Designing a minibinder against a bacterial DUF4037 protein

A glutamate on a loop just past the end of a helix marked this site on a bacterial DUF4037 domain-containing protein. The starting binder, 79 residues long, approached it with two helices.

Target sequence: MKNFRLLTGNLPSYDKQILKALNRGDLVSVNHRISAFIESYFDIIFAVNELTHPGEKRMIDYAKEHAKFLPKDFEENMNELLSSIGSNINDVENNLKTIIKNLEDII

Starting binder: SAERLFRTAFAQARGLLKHRDDPSGRERAITLLQAARLAARKRLRAIGEPDEPLDALMEELWPDYRELWREVFGDDDPD

Computed backbone of the complex, before any changes:
């Protein structure tokens, strides 16, 4: 493996799967896919900060306390994404685009 | 450092795979390793260091990561 794809290219399965589930009205699948996306999102944050992953509890608070490099608006972005479950598909898509862009800026 | 970032990411990726039949764990592990390689490359380039040794370090830390990549992304080589 010699080169990288852009992170947005490497995360399309997450956002594409979320958008597909939204389009068919499958809110259980949307919740599952958003959770998986958020798990990978925080995996990346902790790795770029050279932090051992603290586990699933209080990840936002842990990142605020210990991480030197945080995506712009990361807490607001997570809260908005989570609160958008069952919302308009365009709102979720725009949230995901913003979140991915802000994450890429700290990689 | 770029090396420390890599070592941290590889340790976490191995932890994600301890629940071996979970497809989500495989996807998270390879996503993490890809992001870590990108971040490490950026750090090296920012200080004018070569990034070719990252491939050697990756092979040292995890000889089987190419099979994991192929499993998660199929034949889609990142290059």
């Amino acid at each position: 493996m010699k080169n990288f794809r852009l992170l947005t290219g490497n995360l399309p399965s997450y956002d594409k799967q979320i958008l597909k589930a939204l389009n068919r009205g499958d809110l259980v699948s949307v919740n599952h896919r958003i959770s998986a996306f958020i798990e990978s999102y925080f995996d990346i944050i902790f790795a770029v900060n050279e932090l051992t992953h603290p586990g699933e509890k209080r990840m936002i608070d842990y990142a605020k306390e210990h991480a030197k490099f945080l995506p712009k608006d990361f807490e607001e972005n997570m809260n908005e994404l989570l609160s958008s479950i069952g919302s308009n598909i365009n709102d979720v898509e725009n949230n995901l685009k913003t979140i991915i862009k802000n994450l890429e800026d700290i990689i | 450092s770029a090396e420390r970032l890599f070592r941290t990411a590889f340790a976490q990726a191995r932890g994600l795979l301890k629940h071996r039949d979970d497809p989500s764990g495989r996807e998270r592990a390879i996503t993490l390793l890809q992001a870590a390689r990108l971040a490490a490359r950026k750090r090296l380039r920012a200080i004018g260091e070569p990034d070719e040794p990252l491939d050697a370090l990756m092979e040292e830390l995890w000889p089987d990561y190419r099979e994991l990549w192929r499993e998660v992304f199929g034949d889609d080589d990142p290059d």

All structures and outcomes here were computed, so they are predictions of binding, not measurements. Each candidate was compared with the parent, the best design up to that point. Binder residues are spelled out (arginine 43), while three-letter names (Glu50, the loop glutamate) always belong to the target.

The first candidate swapped glutamate 27 to serine and isoleucine 30 to glycine, both in the second helix. The glutamate had rested on Tyr14 and formed a salt bridge with Arg33; the isoleucine had no lasting contact. The pair was predicted to be advantageous and became the parent. The new residues only grazed the target, but the binder shifted, bringing leucine 33 and methionine 58 onto Phe4. Shedding bulk may have let it settle differently.

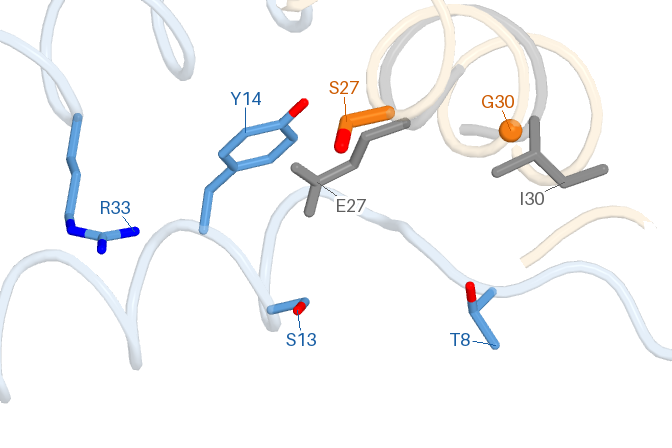
Glutamate 27 to serine and isoleucine 30 to glycine near Thr8, Tyr14 and Arg33, with old side chains gray, new ones orange and the target's blue. These views use one predicted model apiece and draw its polar contacts as dashes; a bond that most other predictions lack is treated as absent in the text.

Next came glutamine 12 to leucine, in the first helix, and tryptophan 62 to aspartate, in a loop. These had lain against His53 and against Asn3 and Phe4, respectively. The prediction was that the swaps were damaging. Leucine moved to Ala47 and aspartate made no regular contact, so losing the aromatic cover over Phe4 was a plausible cost.

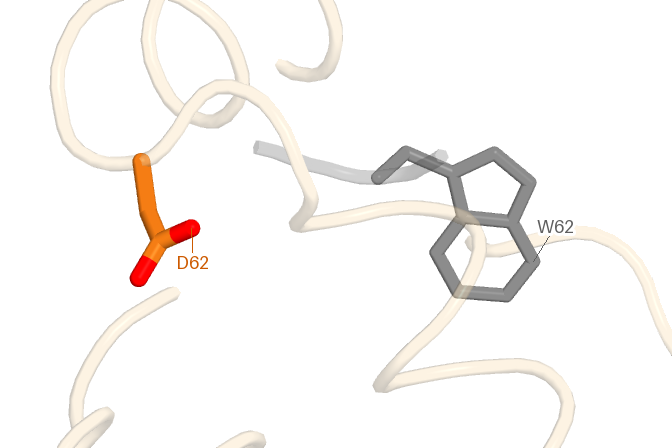
Tryptophan 62 to aspartate, with the old binder overlaid on the new pose.

Another candidate combined glutamine 12 to valine, arginine 37 to lysine, lysine 42 to glycine and arginine 43 to alanine. Glutamine 12 had touched His53, and arginine 37 Arg5. Lysine 42 had hydrogen-bonded to the Ile107 backbone, and arginine 43 to the Val48 backbone while also pairing with Glu50. This set was predicted to be severely damaging, leaving no reliable pose. Glycine and alanine could not supply those side-chain bonds, though no single swap could be blamed.

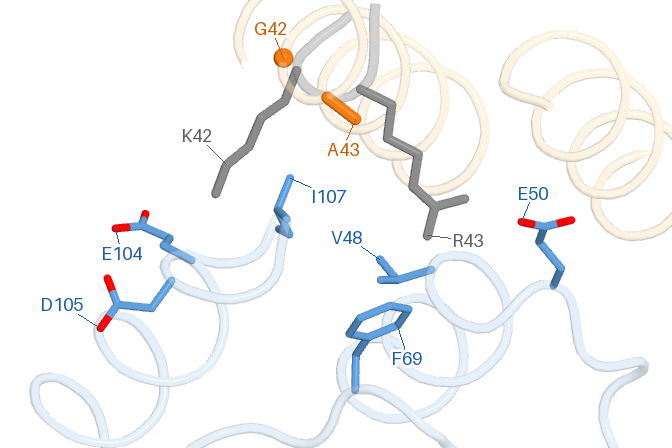
Arginine 43 to alanine and lysine 42 to glycine, overlaid on the parent's pose near Val48, Glu50 and Ile107.

Threonine 8 to proline and alanine 35 to histidine replaced residues lying against Glu50 and Ile44, respectively. Together they were predicted to be highly damaging, and the model could not place the binder with confidence. Proline probably disturbed the first helix, and histidine may have been too large for the space beside Ile44.

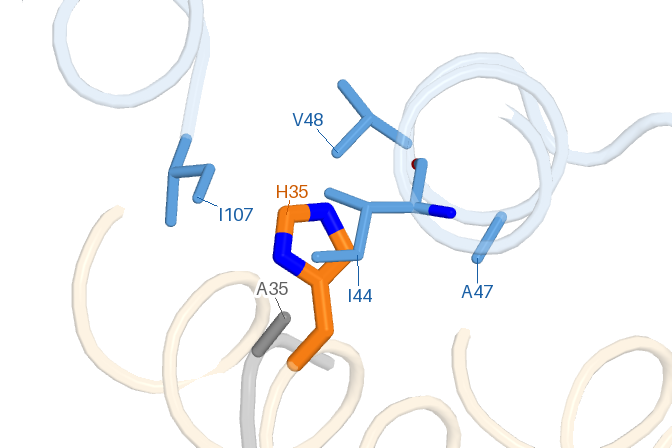
Alanine 35 to histidine, overlaid on the parent's pose near Ile44, Ala47 and Val48.

Arginine 4 to aspartate, leucine 16 to phenylalanine, arginine 28 to lysine and alanine 39 to proline were tested together. Arginine 4 had paired with Glu50, and arginine 28 with Asp43 while resting on Glu39. Leucine 16 had brushed Asp43, and alanine 39 had sat against Ile107. A strongly damaging effect was predicted, with no dependable pose. Likely causes included an acid facing Glu50 and a proline within the second helix.

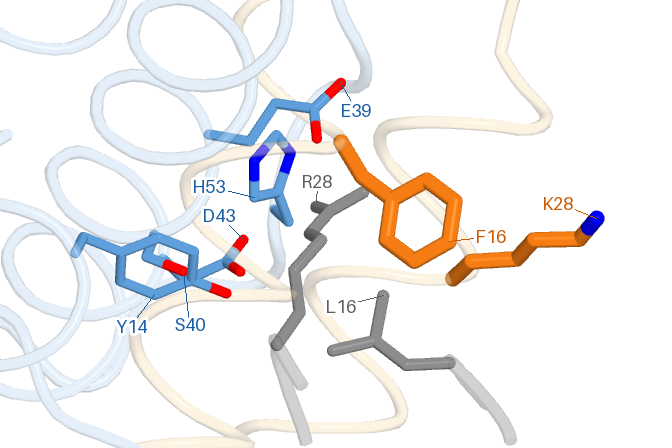
Arginine 28 to lysine and leucine 16 to phenylalanine, overlaid on the parent's pose near Glu39, Asp43 and His53.

Serine 24 to glutamate altered a second-helix residue that hydrogen-bonded to Glu39, while aspartate 75 to serine altered a loop residue without steady contact. The swaps were predicted to be tolerated, with little change either way, and the parent was kept. The glutamate hydrogen-bonded to His32 and formed a salt bridge with Arg33. Lost packing on Phe4 and Glu50 may have offset those gains.

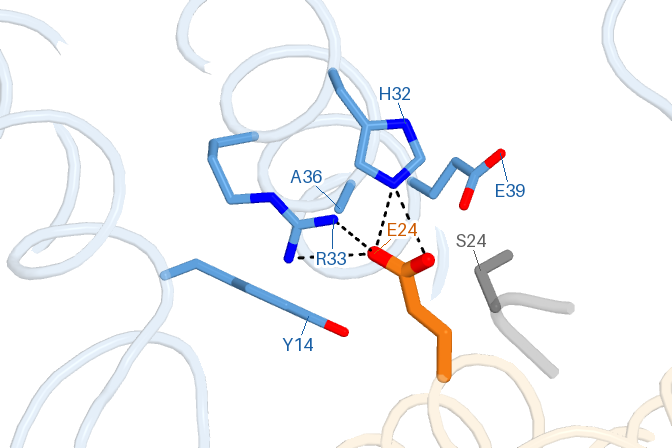
Serine 24 to glutamate beside His32, Arg33 and Glu39.

Serine 1 to asparagine and threonine 8 to asparagine changed residues that had, respectively, grazed and packed against Glu50. This candidate was predicted to be very damaging. Asparagine 1 made no stable contact. Asparagine 8 touched Ala47 and Glu50, but the binder moved and arginine 43 lost its bond to Val48. A more polar side chain may have suited this partly nonpolar patch poorly.

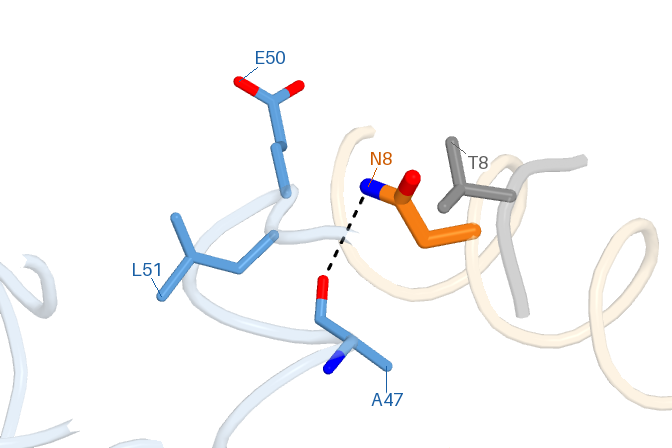
Threonine 8 to asparagine beside Ala47, Glu50 and Leu51.

Leucine 32, which lay against Asp43 from the second helix, was examined with the swap leucine 32 to tyrosine. It came with aspartate 77 to glutamate, at a loop position lacking steady contact. The combination was predicted to be severely damaging and yielded no trustworthy pose. The aromatic ring may not have fitted where leucine did.

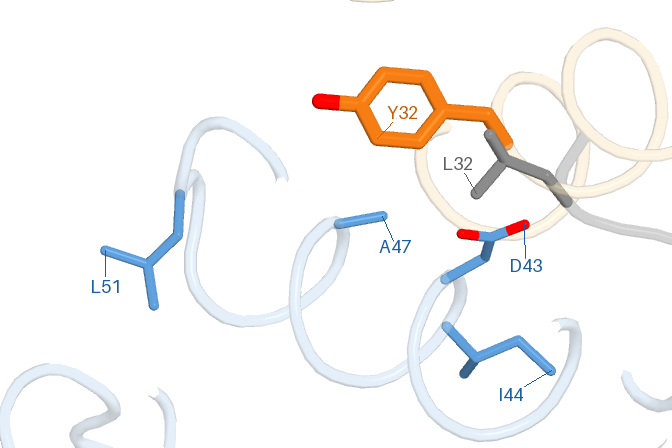
Leucine 32 to tyrosine near Asp43, Ile44 and Ala47.

The same positions were then changed as leucine 32 to arginine and aspartate 77 to threonine. Here too the predicted effect was highly damaging, and the placement was uncertain. Arginine could in principle have paired with Asp43, so the position seemed to need leucine's shape more than a complementary charge.

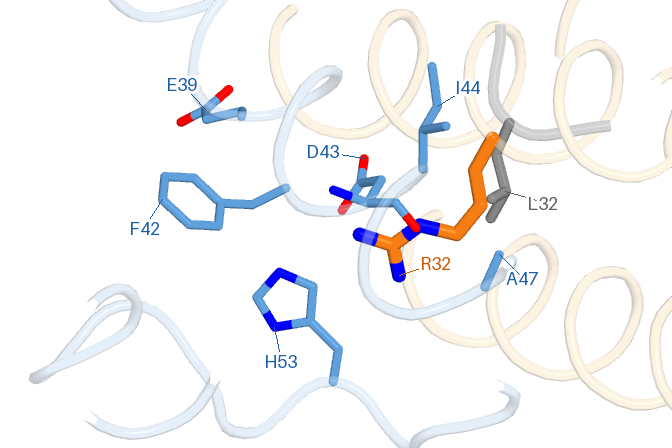
Leucine 32 to arginine, overlaid on the parent's pose near Glu39, Asp43 and Ile44.

The following candidate carried threonine 8 to valine, serine 27 to glutamate, threonine 31 to valine and isoleucine 47 to arginine. Threonine 8 had packed against Glu50, and serine 27 had skimmed Tyr14. Threonine 31 had touched Gly9, Asn10 and Tyr14, bonding to the Asn10 backbone; isoleucine 47 had no regular partner. The set was predicted to be advantageous and became the parent. Valine 8 kept the Glu50 contact, glutamate 27 regained its Arg33 salt bridge, and valine 31 lightly met Leu7, Tyr14, Ser40 and Ile44. Arginine 47 stayed out of contact. The restored bridge and the less polar valines may each have helped. The earlier gain with serine 27 might therefore have owed more to glycine 30.

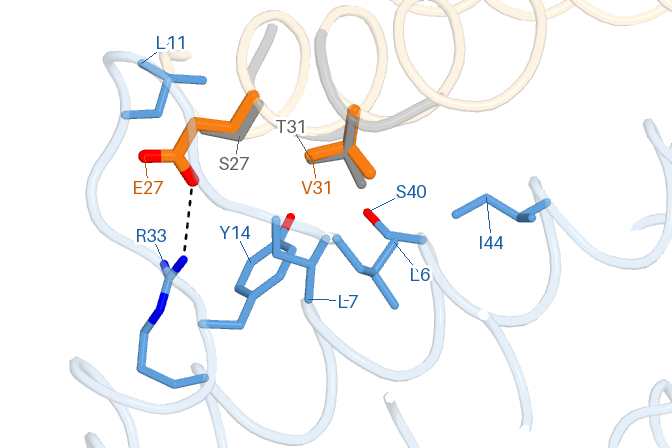
Threonine 31 to valine and serine 27 to glutamate near Leu7, Tyr14, Arg33 and Ile44.

Arginine 43 to methionine replaced the second-helix residue bonded to Val48 and Glu50. It was paired with phenylalanine 73 to tyrosine, in the fourth helix and without steady target contact. The model predicted this to be strongly damaging and found no convincing pose. Methionine offered length but lacked arginine's charge and hydrogen-bond donors, which was the likeliest explanation.

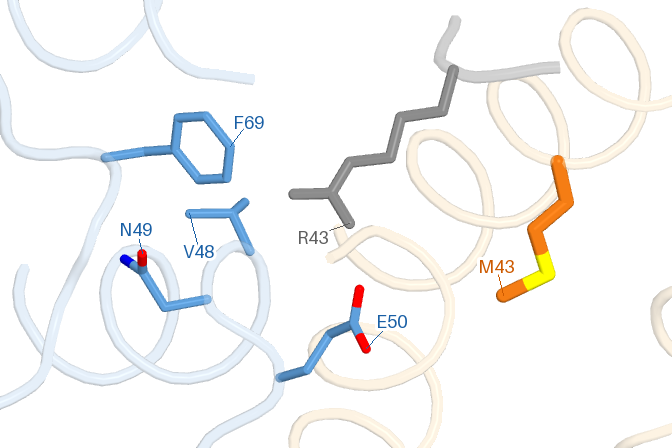
Arginine 43 to methionine, overlaid on the parent's pose near Val48 and Glu50.

Serine 24 to glutamate was tried again, now with proline 53 to alanine in the third helix. Neither residue had a lasting target contact in this parent. The swaps were predicted to be advantageous, and both were carried forward. Glutamate 24 hydrogen-bonded to His32, and in the shifted pose valine 8 also reached Ala47 and Leu51. Alanine 53 stayed off the target but may have steadied its helix. Since the same glutamate had brought no net gain before, the benefit could have come from the alanine or the changed parent.

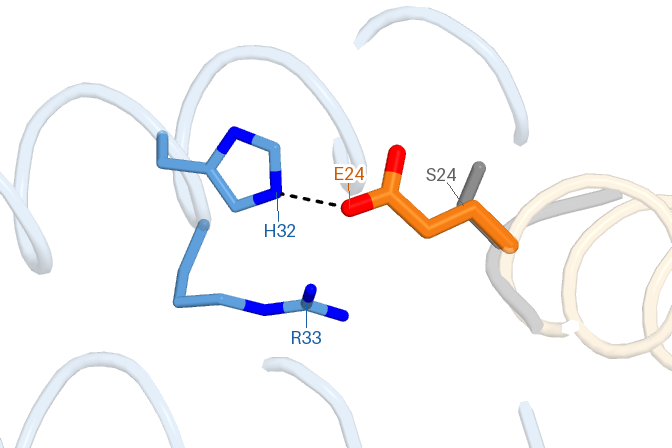
Serine 24 to glutamate beside His32 and Arg33.

Leucine 32 to valine and leucine 38 to glutamate changed second-helix residues resting on Asp43 and Met1, respectively. Their predicted effect was very damaging. Valine only brushed Leu7, glutamate found no steady partner, and the first helix lost its packing on Ala47 and Val48. Shortening one leucine and replacing the other with a charge probably loosened the nonpolar fit.

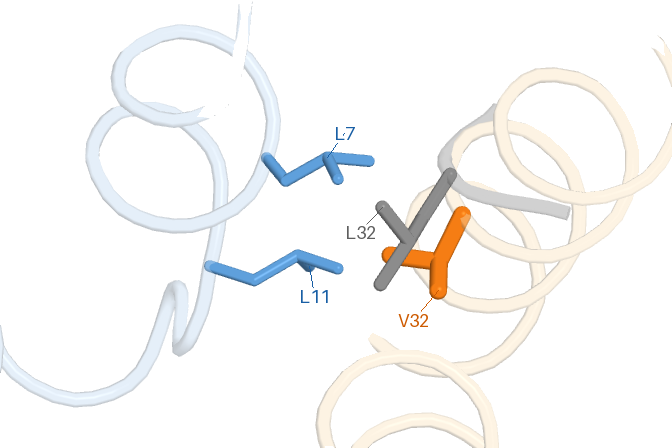
Leucine 32 to valine near Leu7 and Leu11, with the old binder overlaid on the new pose.

Leucine 5 to tyrosine and glutamate 24 to proline replaced a first-helix contact with Val48 and the hydrogen bond to His32. This pairing was predicted to be severely damaging. Tyrosine lay on Ala47 and Glu50 instead, proline made no stable contact, and serine 1 and arginine 4 lost their hold on Glu50. The larger ring may have displaced the first helix.

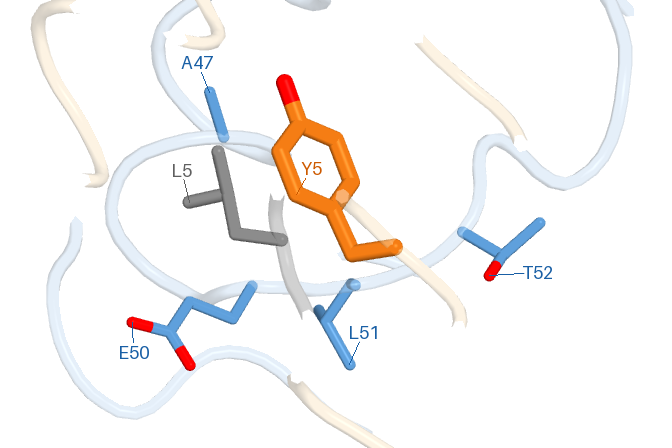
Leucine 5 to tyrosine beside Ala47, Glu50 and Leu51.

A further candidate joined alanine 39 to leucine, arginine 41 to alanine, arginine 43 to alanine and aspartate 76 to methionine. Alanine 39 had sat against Ile107, and arginine 43 had bonded to Val48 and Glu50. Arginine 41 and aspartate 76 had only grazed Met1 and Lys2, respectively. The changes were predicted to be highly damaging, with no well-defined pose. Losing arginine 43 and crowding Ile107 were both plausible causes.

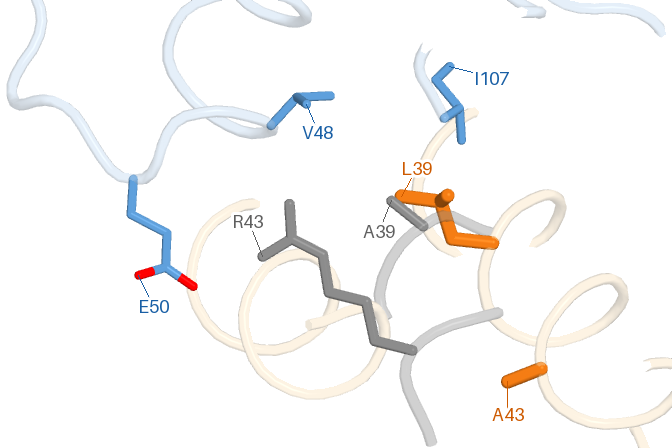
Alanine 39 to leucine and arginine 43 to alanine near Val48, Glu50 and Ile107.

Alanine 9 to aspartate, glutamine 12 to methionine and leucine 16 to tyrosine, all in the first helix, came with arginine 43 to lysine. Alanine 9 had brushed Ala47, and leucine 16 Asp43. Glutamine 12 had bonded to Asp43 and touched His53, and arginine 43 had held Val48 and Glu50. The prediction was again strongly damaging, and no pose could be trusted. Lysine kept the charge but perhaps could not bridge both partners, although an aspartate near this acidic surface could equally have been responsible.

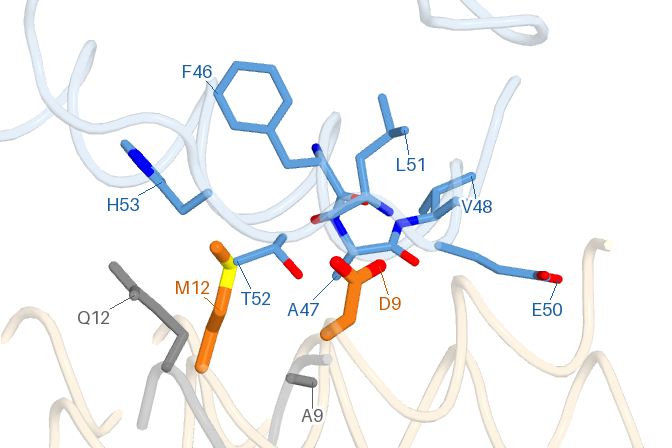
Glutamine 12 to methionine and alanine 9 to aspartate, overlaid on the parent's pose near Ala47, Glu50 and His53.

Glutamate 27 to asparagine was combined with leucine 32 to asparagine. The glutamate had packed against Leu7, Leu11 and Tyr14, bonded to Gln17 and paired with Arg33, while the leucine had covered Asp43. These swaps were predicted to be very damaging and left the placement unresolved. Because an earlier parent had managed with serine 27, suspicion fell more on the loss of leucine 32.

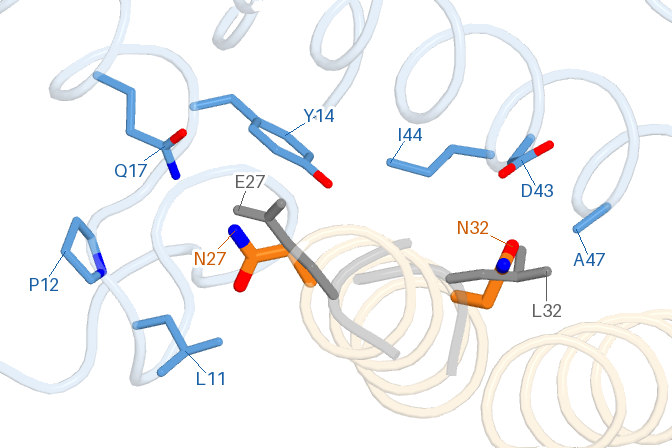
Glutamate 27 to asparagine and leucine 32 to asparagine near Tyr14, Gln17 and Asp43.

Valine 8 to isoleucine changed the residue lying against Ala47, Glu50 and Leu51, and arginine 43 to tyrosine changed the partner of Val48 and Glu50. A severely damaging result was predicted. Isoleucine kept Ala47 and Glu50, but tyrosine made no lasting contact and glutamine 12 came away from Asp43 and His53. The missing arginine bonds seemed the likelier cause, though isoleucine's extra bulk may have contributed.

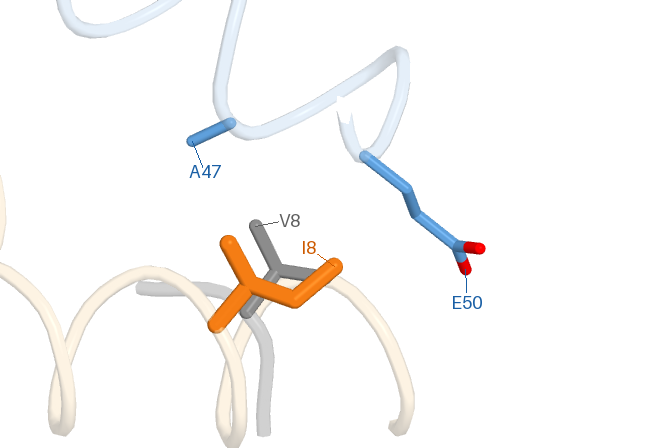
Valine 8 to isoleucine beside Ala47 and Glu50, with the old binder overlaid on the new pose.

The best design overall was the parent that gained glutamate 24 and alanine 53. It also differed from the start by valine 8, glycine 30, valine 31 and arginine 47. It was predicted to bind far better than the starting binder, with a confidently modelled interface.

Final binder: SAERLFRVAFAQARGLLKHRDDPEGRERAGVLLQAARLAARKRLRARGEPDEALDALMEELWPDYRELWREVFGDDDPD

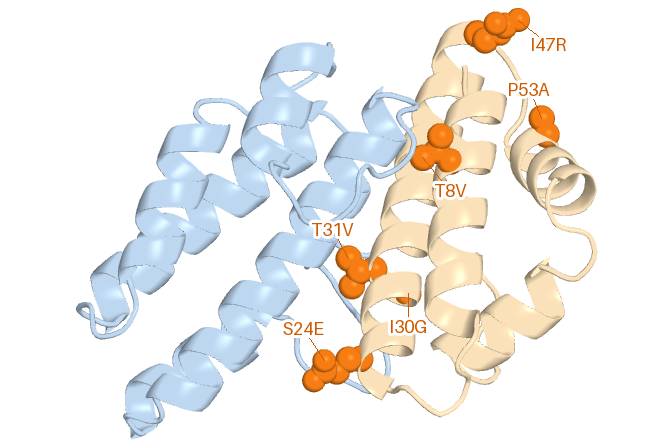
The final complex, with the target pale blue, the binder pale orange and side chains that differ from the start as orange spheres.

The predictions favored arginine 43 to bridge the Val48 backbone and Glu50, and leucine 32 against Asp43. Every candidate replacing either fared far worse, although each also carried other swaps. Around them, the favored design used compact nonpolar residues: leucine 5 on Val48, valine 8 on Ala47 and Leu51, valine 31 on Leu6, and alanines 35 and 39 on Ile44 and Ile107. Its polar residues complemented the target, with arginine 28 at Glu39 and Asp43, glutamine 12 at Asp43, lysine 42 at the Ile107 backbone, and glutamates 24 and 27 at His32 and Arg33. The predictions argued against bulkier residues at the compact positions, new acids facing the Asp43 to Glu50 stretch, and new prolines in the contacting helices.